# Reading the interface of a minibinder and a Caldilinea response regulator

The binder covers a surface made of a helix and neighboring loops, with nonpolar side chains in the middle and charged ones around the rim. This surface belongs to a putative two-component response regulator from Caldilinea, possibly just one domain of it.

Target sequence: MASPNKTVLILDADEATRDLYRRGLGQSFTVMTAATEQDAWRIIESAPIDGLVLEPESLEDEAWGFIVRLRALERYRNLPIILCSTLDARRRGAELGATAYLIKPVTPEMLNRTLHNALQAGASLTER

Starting binder, 88 residues: SSLRDDFIDVATKQGHEVAKRIARDPSPADRRPAAHVKRVYAELFPTDAEREAQIRRFVRFIRRLYGDEGAELFERFARALLDAIRAE

Predicted starting complex, target first:
Amino acid sequence: MASPNKTVLILDADEATRDLYRRGLGQSFTVMTAATEQDAWRIIESAPIDGLVLEPESLEDEAWGFIVRLRALERYRNLPIILCSTLDARRRGAELGATAYLIKPVTPEMLNRTLHNALQAGASLTER
Amino acid sequence: SSLRDDFIDVATKQGHEVAKRIARDPSPADRRPAAHVKRVYAELFPTDAEREAQIRRFVRFIRRLYGDEGAELFERFARALLDAIRAE
Repeated sequence: MASPNKTVLILDADEATRDLYRRGLGQSFTVMTAATEQDAWRIIESAPIDGLVLEPESLEDEAWGFIVRLRALERYRNLPIILCSTLDARRRGAELGATAYLIKPVTPEMLNRTLHNALQAGASLTER
Repeated sequence: SSLRDDFIDVATKQGHEVAKRIARDPSPADRRPAAHVKRVYAELFPTDAEREAQIRRFVRFIRRLYGDEGAELFERFARALLDAIRAE
């Protein structure tokens, strides 16, 4: 009867941010968190995810490469990716193929709403 | 601690990081804060007195770390945010 919650991975180096979003999104999503790219891959290899929330600064110069490698997997070619950053780099986010770009501070409510929209839009494959 | 208090702490740390970035690498976009940032800041500090106090606290912090030039750049960003909130 009940559908399982979608699984979202939060990749952010800041523990307080990961805890905030885990608690704020947990009633709507199954939330996994990672502080590093290595931890993110370990999680992805253990179970599929339905969406990614990424702070690009947490991966420094490697954020683009991480996204490219993730999307090279057939399962994740169209994975919704939401970038959350203190930097207004929406143009670069679009070039990286991000589904949405949010400028911090981002409330758990705002992130929850953005994830719902992105997961619906990703299922339809109608945005451009 | 409550979700609201934890968000306030996270948002304060994020404001600190923005101030550091503005002090090092300012941008013309810094003068036009995003709409949701205005809304969040207005919710966190519901009075002008609280908003002014936070601006002065961040400016003092930035001045201590990055000097007068960094503090002036951050203050221009913070004043644009406050002016936009007041225009509501």

Binder helix 1 lies across target A16, L20 and R23 and reaches the loops carrying target P105 and T86. Binder helix 2 meets target I103 and P105. All structures and binding outcomes here are computational estimates, and none has been measured.

Each mutant is compared with the parent sequence, meaning the best design so far. Mutated positions always belong to the binder.

## Around the target's P105 loop and L20 helix

What happens with A to E at position 11, in helix 1, and H to F at position 36, in helix 2?

Result: Predicted binding is far weaker, and the mutant cannot be placed confidently on the target. In the parent, binder A11 rests against target P105, while binder H36 hydrogen-bonds to the backbone of target I103 and touches I103 and M110. Glutamate brings charge to a nonpolar contact, and phenylalanine cannot make that hydrogen bond. Either could be responsible.

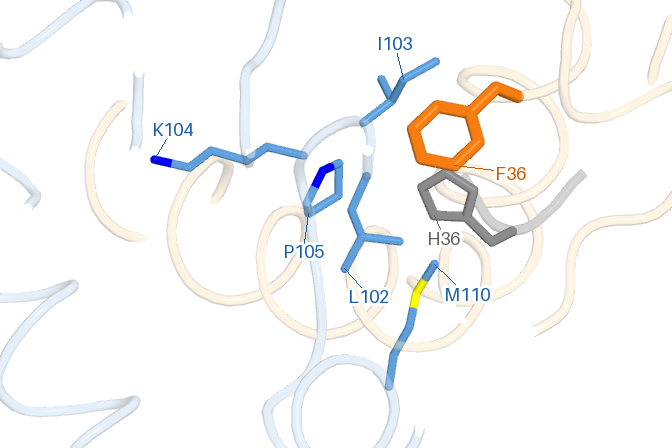
H to F at position 36, overlaid on the parent's pose near target I103, P105 and M110, with the old side chain gray, the new one orange and target residues blue. Throughout, dashed lines are the polar contacts of just the one model drawn; only those that persist from model to model count as bonds in the text.

How does helix 1 respond to D to Y at position 6 with F to G at position 7?

Result: The mutant is a much poorer predicted binder, with no reliable docking position. Binder D6 normally forms a salt bridge with target R23, and binder F7 spans target L20, P105, V106 and T107. The pair removes both a charge and a large nonpolar side chain, and glycine also tends to loosen helices.

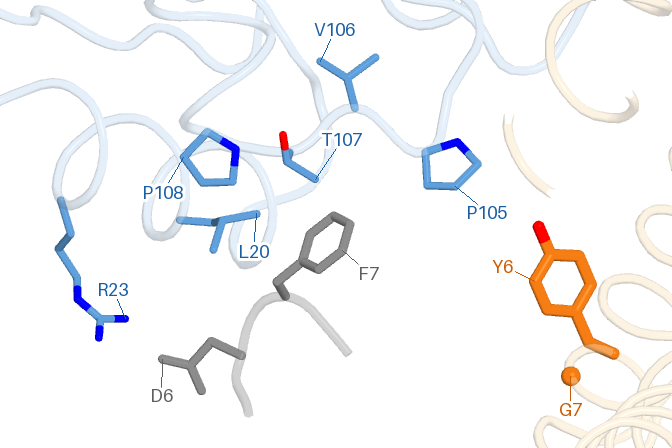
D to Y at position 6 and F to G at position 7, overlaid on the parent's pose near target L20, R23 and P105.

What does V to D at position 37, in helix 2, do?

Result: It is predicted to destabilize the complex severely, leaving the binder's placement uncertain. The parent's valine touches target P105. A proline ring offers nothing to compensate for a carboxylate's lost water, so the added charge is a plausible cause.

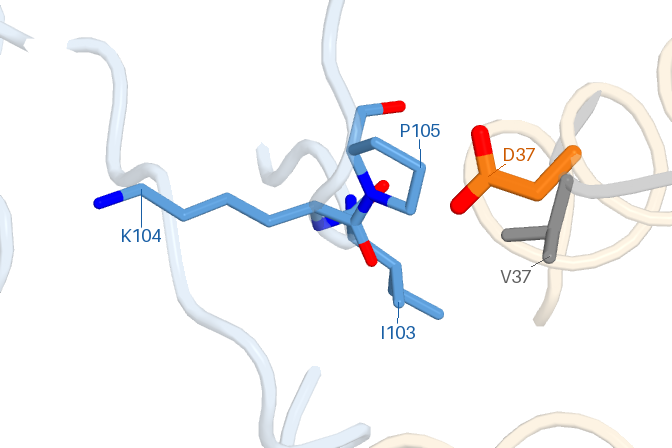
V to D at position 37, overlaid on the parent's pose beside target I103, K104 and P105.

What follows from A to D at position 11 and E to N at position 17?

Result: This mutant is predicted to bind far more weakly, and no convincing complex emerges. Binder E17 has no stable target contact to lose, which directs suspicion toward another acid placed beside target P105. The pairing leaves that inference unproven.

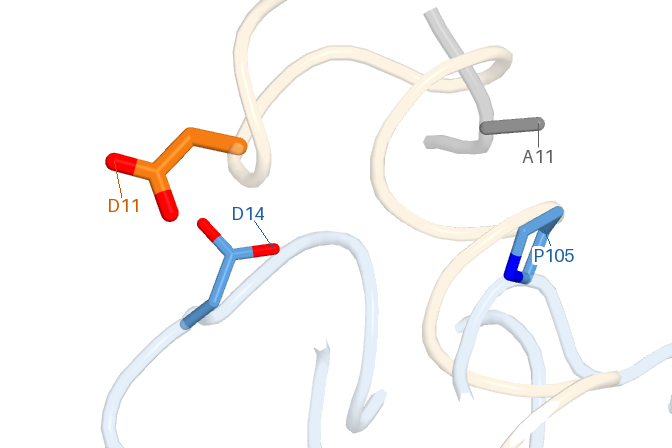
A to D at position 11, overlaid on the parent's pose near target D14 and P105.

How do F to L at position 7 and R to N at position 39 fare together?

Result: Predicted binding is much weaker, without a dependable bound arrangement. Leucine is nonpolar but may not fill the space that binder F7 occupies between target L20 and P105. Binder R39, in helix 2, makes no lasting target contact, though its replacement could also contribute.

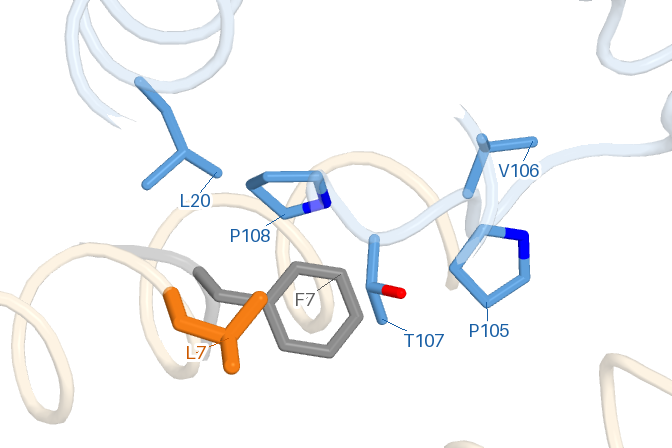
F to L at position 7, with target L20, P105, V106 and T107.

What about L to F at position 3 with H to Y at position 36?

Result: The pair makes a far poorer predicted binder whose orientation is unresolved. In the parent, binder L3 lies against target L20, R23 and G24. Both mutations add bulk, and tyrosine's hydroxyl may be badly placed to replace the histidine's bond to the backbone of target I103. This mutant cannot separate the two effects.

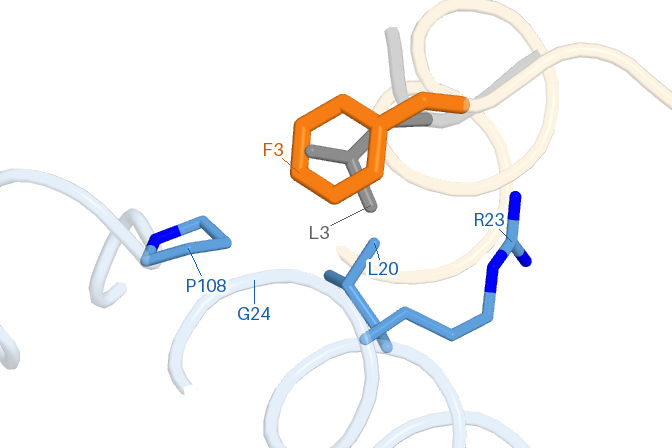
L to F at position 3, with target L20, R23, G24 and P108.

What is the effect of F to T at position 7 alone?

Result: Predicted binding is far weaker, and the model finds no trustworthy fit. Here the loss belongs to one position. Small and partly polar, threonine probably cannot bridge target L20 and the P105 loop as the aromatic ring does.

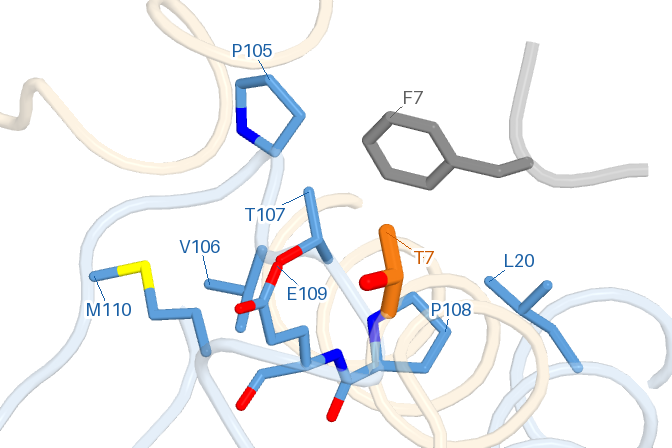
F to T at position 7, overlaid on the parent's pose near target L20, P105, V106 and T107.

And D to F at position 6 alone?

Result: The mutation is predicted to destabilize the complex greatly, with no clear binding geometry. The parent's aspartate sits near the like-charged target D19 but pairs with target R23. That salt bridge may be worth more than the repulsion costs, or a ring may simply fit poorly here.

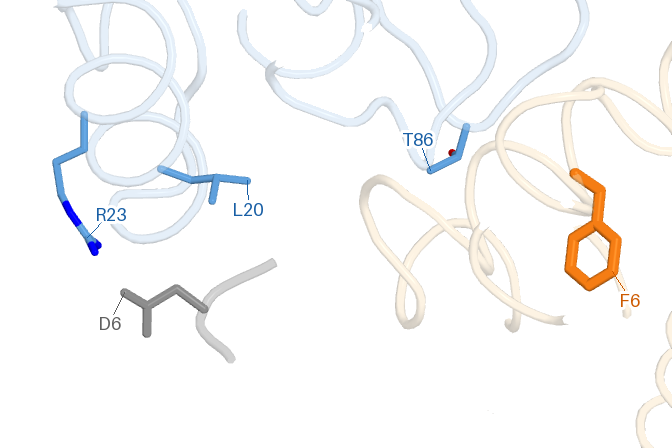
D to F at position 6, overlaid on the parent's pose near target L20 and R23.

## Beside target T86 and L87

What happens with R to A at position 21, farther along helix 1?

Result: The mutant is predicted to bind much more weakly, and where it would sit is unclear. Binder R21 leans against target L87. Arginine's long carbon chain can pack against a leucine, and alanine is probably too short to reach it.

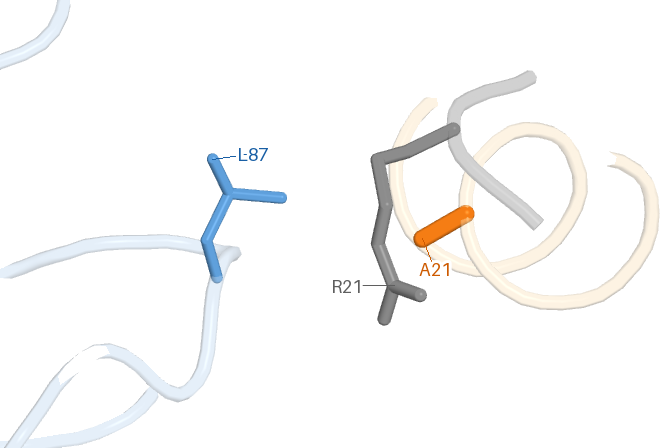
R to A at position 21, with target L87.

What do Q to N at position 14 and E to K at position 17 do together?

Result: This is a better predicted binder. Binder N14 keeps the glutamine's contacts with target T86 and K104 and adds P105. Binder K17 forms a salt bridge with target E55 and touches T86, where the glutamate had no steady partner. Closer packing and complementary charge could both help, so neither mutation takes sole credit. Both enter the parent sequence.

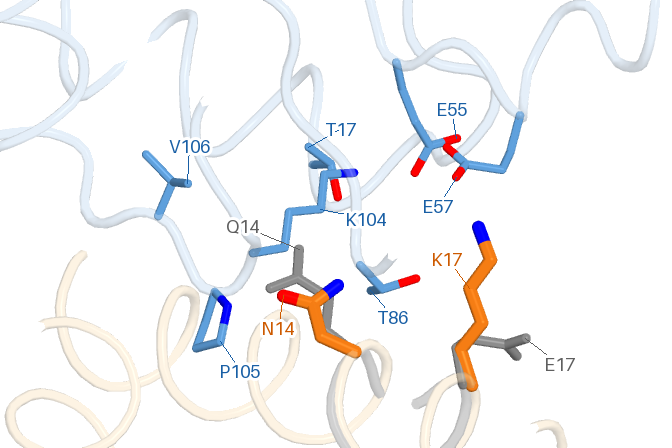
Q to N at position 14 and E to K at position 17, with target E55, T86, K104 and P105.

How does N to L at position 14 compare with this new parent?

Result: Predicted binding is weaker. Leucine still touches target K104 and P105 but loses T86, and binder A11 loses target P105. A new backbone hydrogen bond from binder S1 to target R23 apparently does not compensate. A polar amide seems to suit this partly polar site better, and N14 stays.

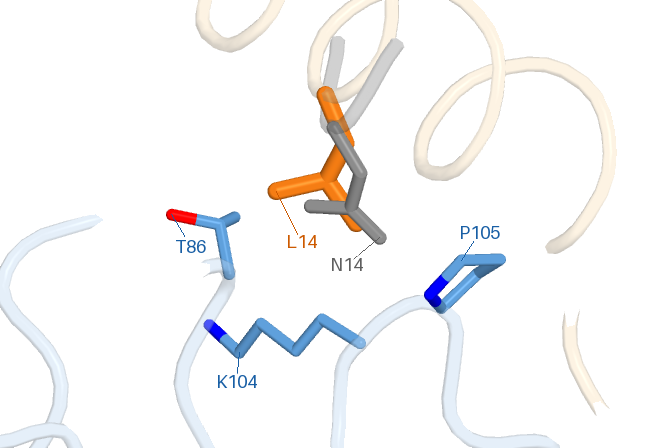
N to L at position 14, with target T86, K104 and P105.

## Binder positions outside the contact surface

What does R to W at position 79, in helix 4, do?

Result: The mutant is predicted to bind more tightly and becomes the parent sequence. Neither side chain holds a contact with the target, but binder R21 gains a hydrogen bond to target T86. Any effect is presumably indirect, and the contacts do not show how it arises.

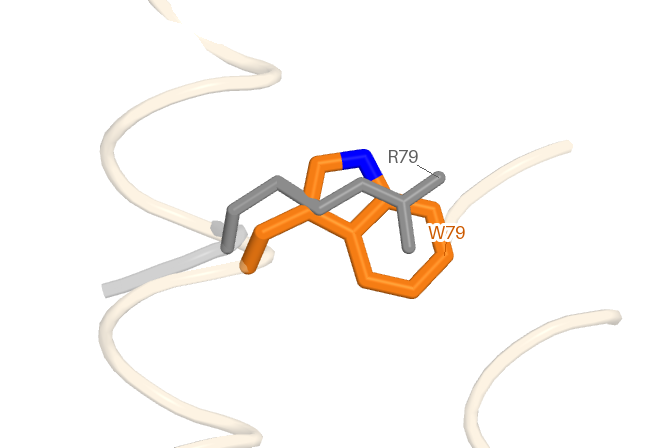
R to W at position 79, with no target residue close enough to draw.

What about H to Y at position 16, in helix 1?

Result: Predicted binding is much stronger, and Y16 is carried forward. Like the histidine, tyrosine has no steady target partner, yet contacts shift along helix 2. Binder R32 now meets target D88 and R90, and binder P33 meets target D88. Binder H36 loses target M110, while binder V37 and Y41 lose target P105. Tyrosine may alter how the helices sit together, although that is an inference.

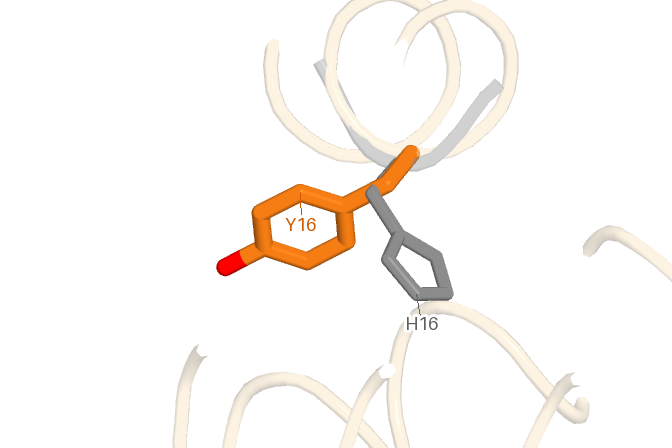
H to Y at position 16, with no target residue near enough to show.

How do E to D at position 75 and D to A at position 83 affect the complex?

Result: Predicted binding is essentially unchanged. Both positions lie in helix 4 and make no regular target contact before or after mutation, which fits the lack of effect. The parent sequence is kept.

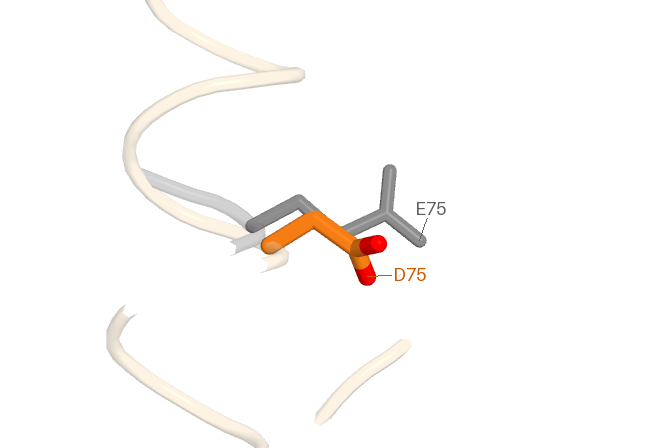
E to D at position 75, with no target residue within drawing range.

## Helix 1 along target A16, L20 and R23

What does L to F at position 3 do by itself?

Result: The mutant is predicted to bind about as well as the parent and is not adopted. Phenylalanine retains target L20, R23 and G24 and reaches P108, while binder K17 loses its touch on target T86. This site appears to accept either nonpolar side chain. That points toward H to Y at position 36 as the cause of the earlier paired loss, though the parent has since changed.

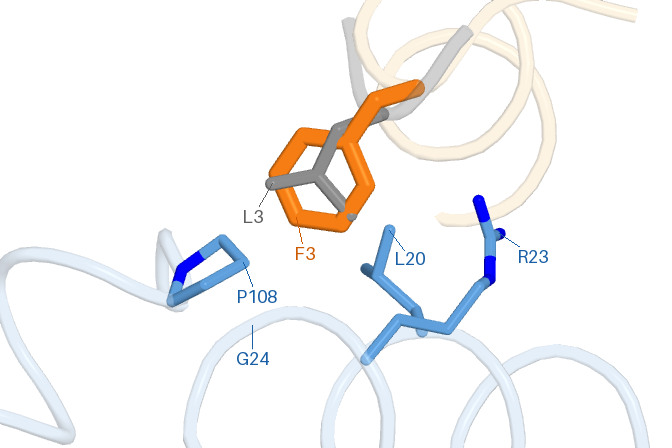
L to F at position 3, beside target L20, R23, G24 and P108.

What if L to F at position 3 comes with D to H at position 6?

Result: Predicted binding becomes far weaker. Binder F3 makes the same contacts as it does alone, so the histidine is the likely cause. It hydrogen-bonds to target D19 and the backbone of A16 and packs against A16 and L20. However, the salt bridge to target R23 disappears, and binder F7 loses target V106. The new contacts seem a poor exchange for the charge pair.

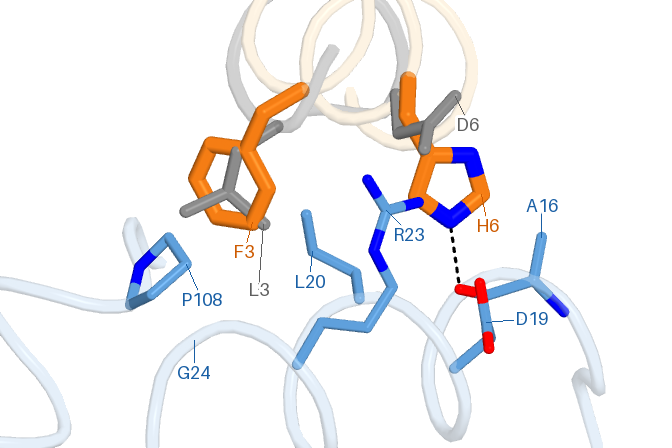
L to F at position 3 and D to H at position 6, with target A16, D19, L20 and R23.

How does F to P at position 7 fare?

Result: It is predicted to destabilize the complex greatly. Proline keeps only target L20, giving up P105, V106 and T107, and binder L3 loses target R23 and G24. As with the other replacements here, the missing ring probably matters, and proline may also distort the helix.

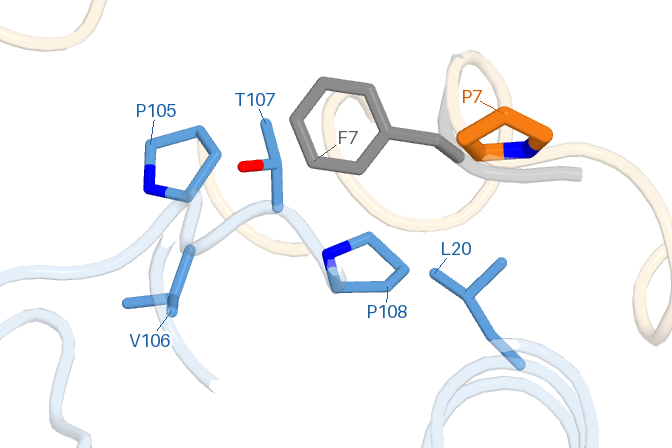
F to P at position 7, with target L20, P105, V106 and T107.

What comes of A to V at position 11 with K to R at position 13?

Result: The mutant is a poorer predicted binder and is set aside. Valine still touches target P105, but arginine lies against target A16 in place of the lysine's salt bridge with target D14. Binder S1 gains a backbone hydrogen bond to target R23, and binder D6 moves away from target D19. The lost charge pair, crowding by valine, or both could explain the decline.

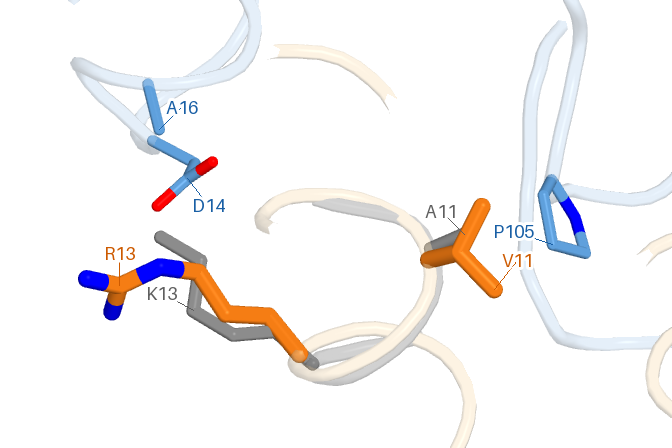
A to V at position 11 and K to R at position 13, with target D14, A16 and P105.

## What this target wants from a binder

The best design carries Q to N at position 14, H to Y at position 16, E to K at position 17 and R to W at position 79. It is predicted to bind far more tightly than the starting design, and its interface is modelled with confidence.

Final sequence: SSLRDDFIDVATKNGYKVAKRIARDPSPADRRPAAHVKRVYAELFPTDAEREAQIRRFVRFIRRLYGDEGAELFERFAWALLDAIRAE

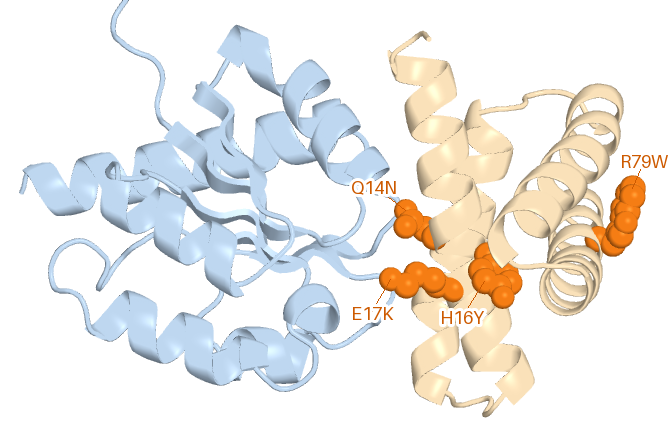
The whole final complex, with the target pale blue, the binder pale orange and side chains that differ from the start as orange spheres.

The predictions favor a nonpolar center, with binder F7 bridging target L20 and the P105 loop. Binder L3, V10, A11 and V40 pack around it, and position 3 also accepts phenylalanine. Small alanine at position 11 and hydrogen-bonding histidine at position 36 look worth keeping, though both were changed only in pairs.

At the rim, they favor complementary charges: binder D6 with target R23, binder K13 with target D14, and binder K17 with target E55. Near target T86 and L87, they favor a polar amide at position 14 and a long arginine at position 21. Binder Y16 and W79 strengthen predicted binding without steady target contacts of their own.

The modelled outcomes argue against smaller side chains at positions 7 and 21, acids beside target P105, leucine at position 14, and rings in place of the aspartate at position 6.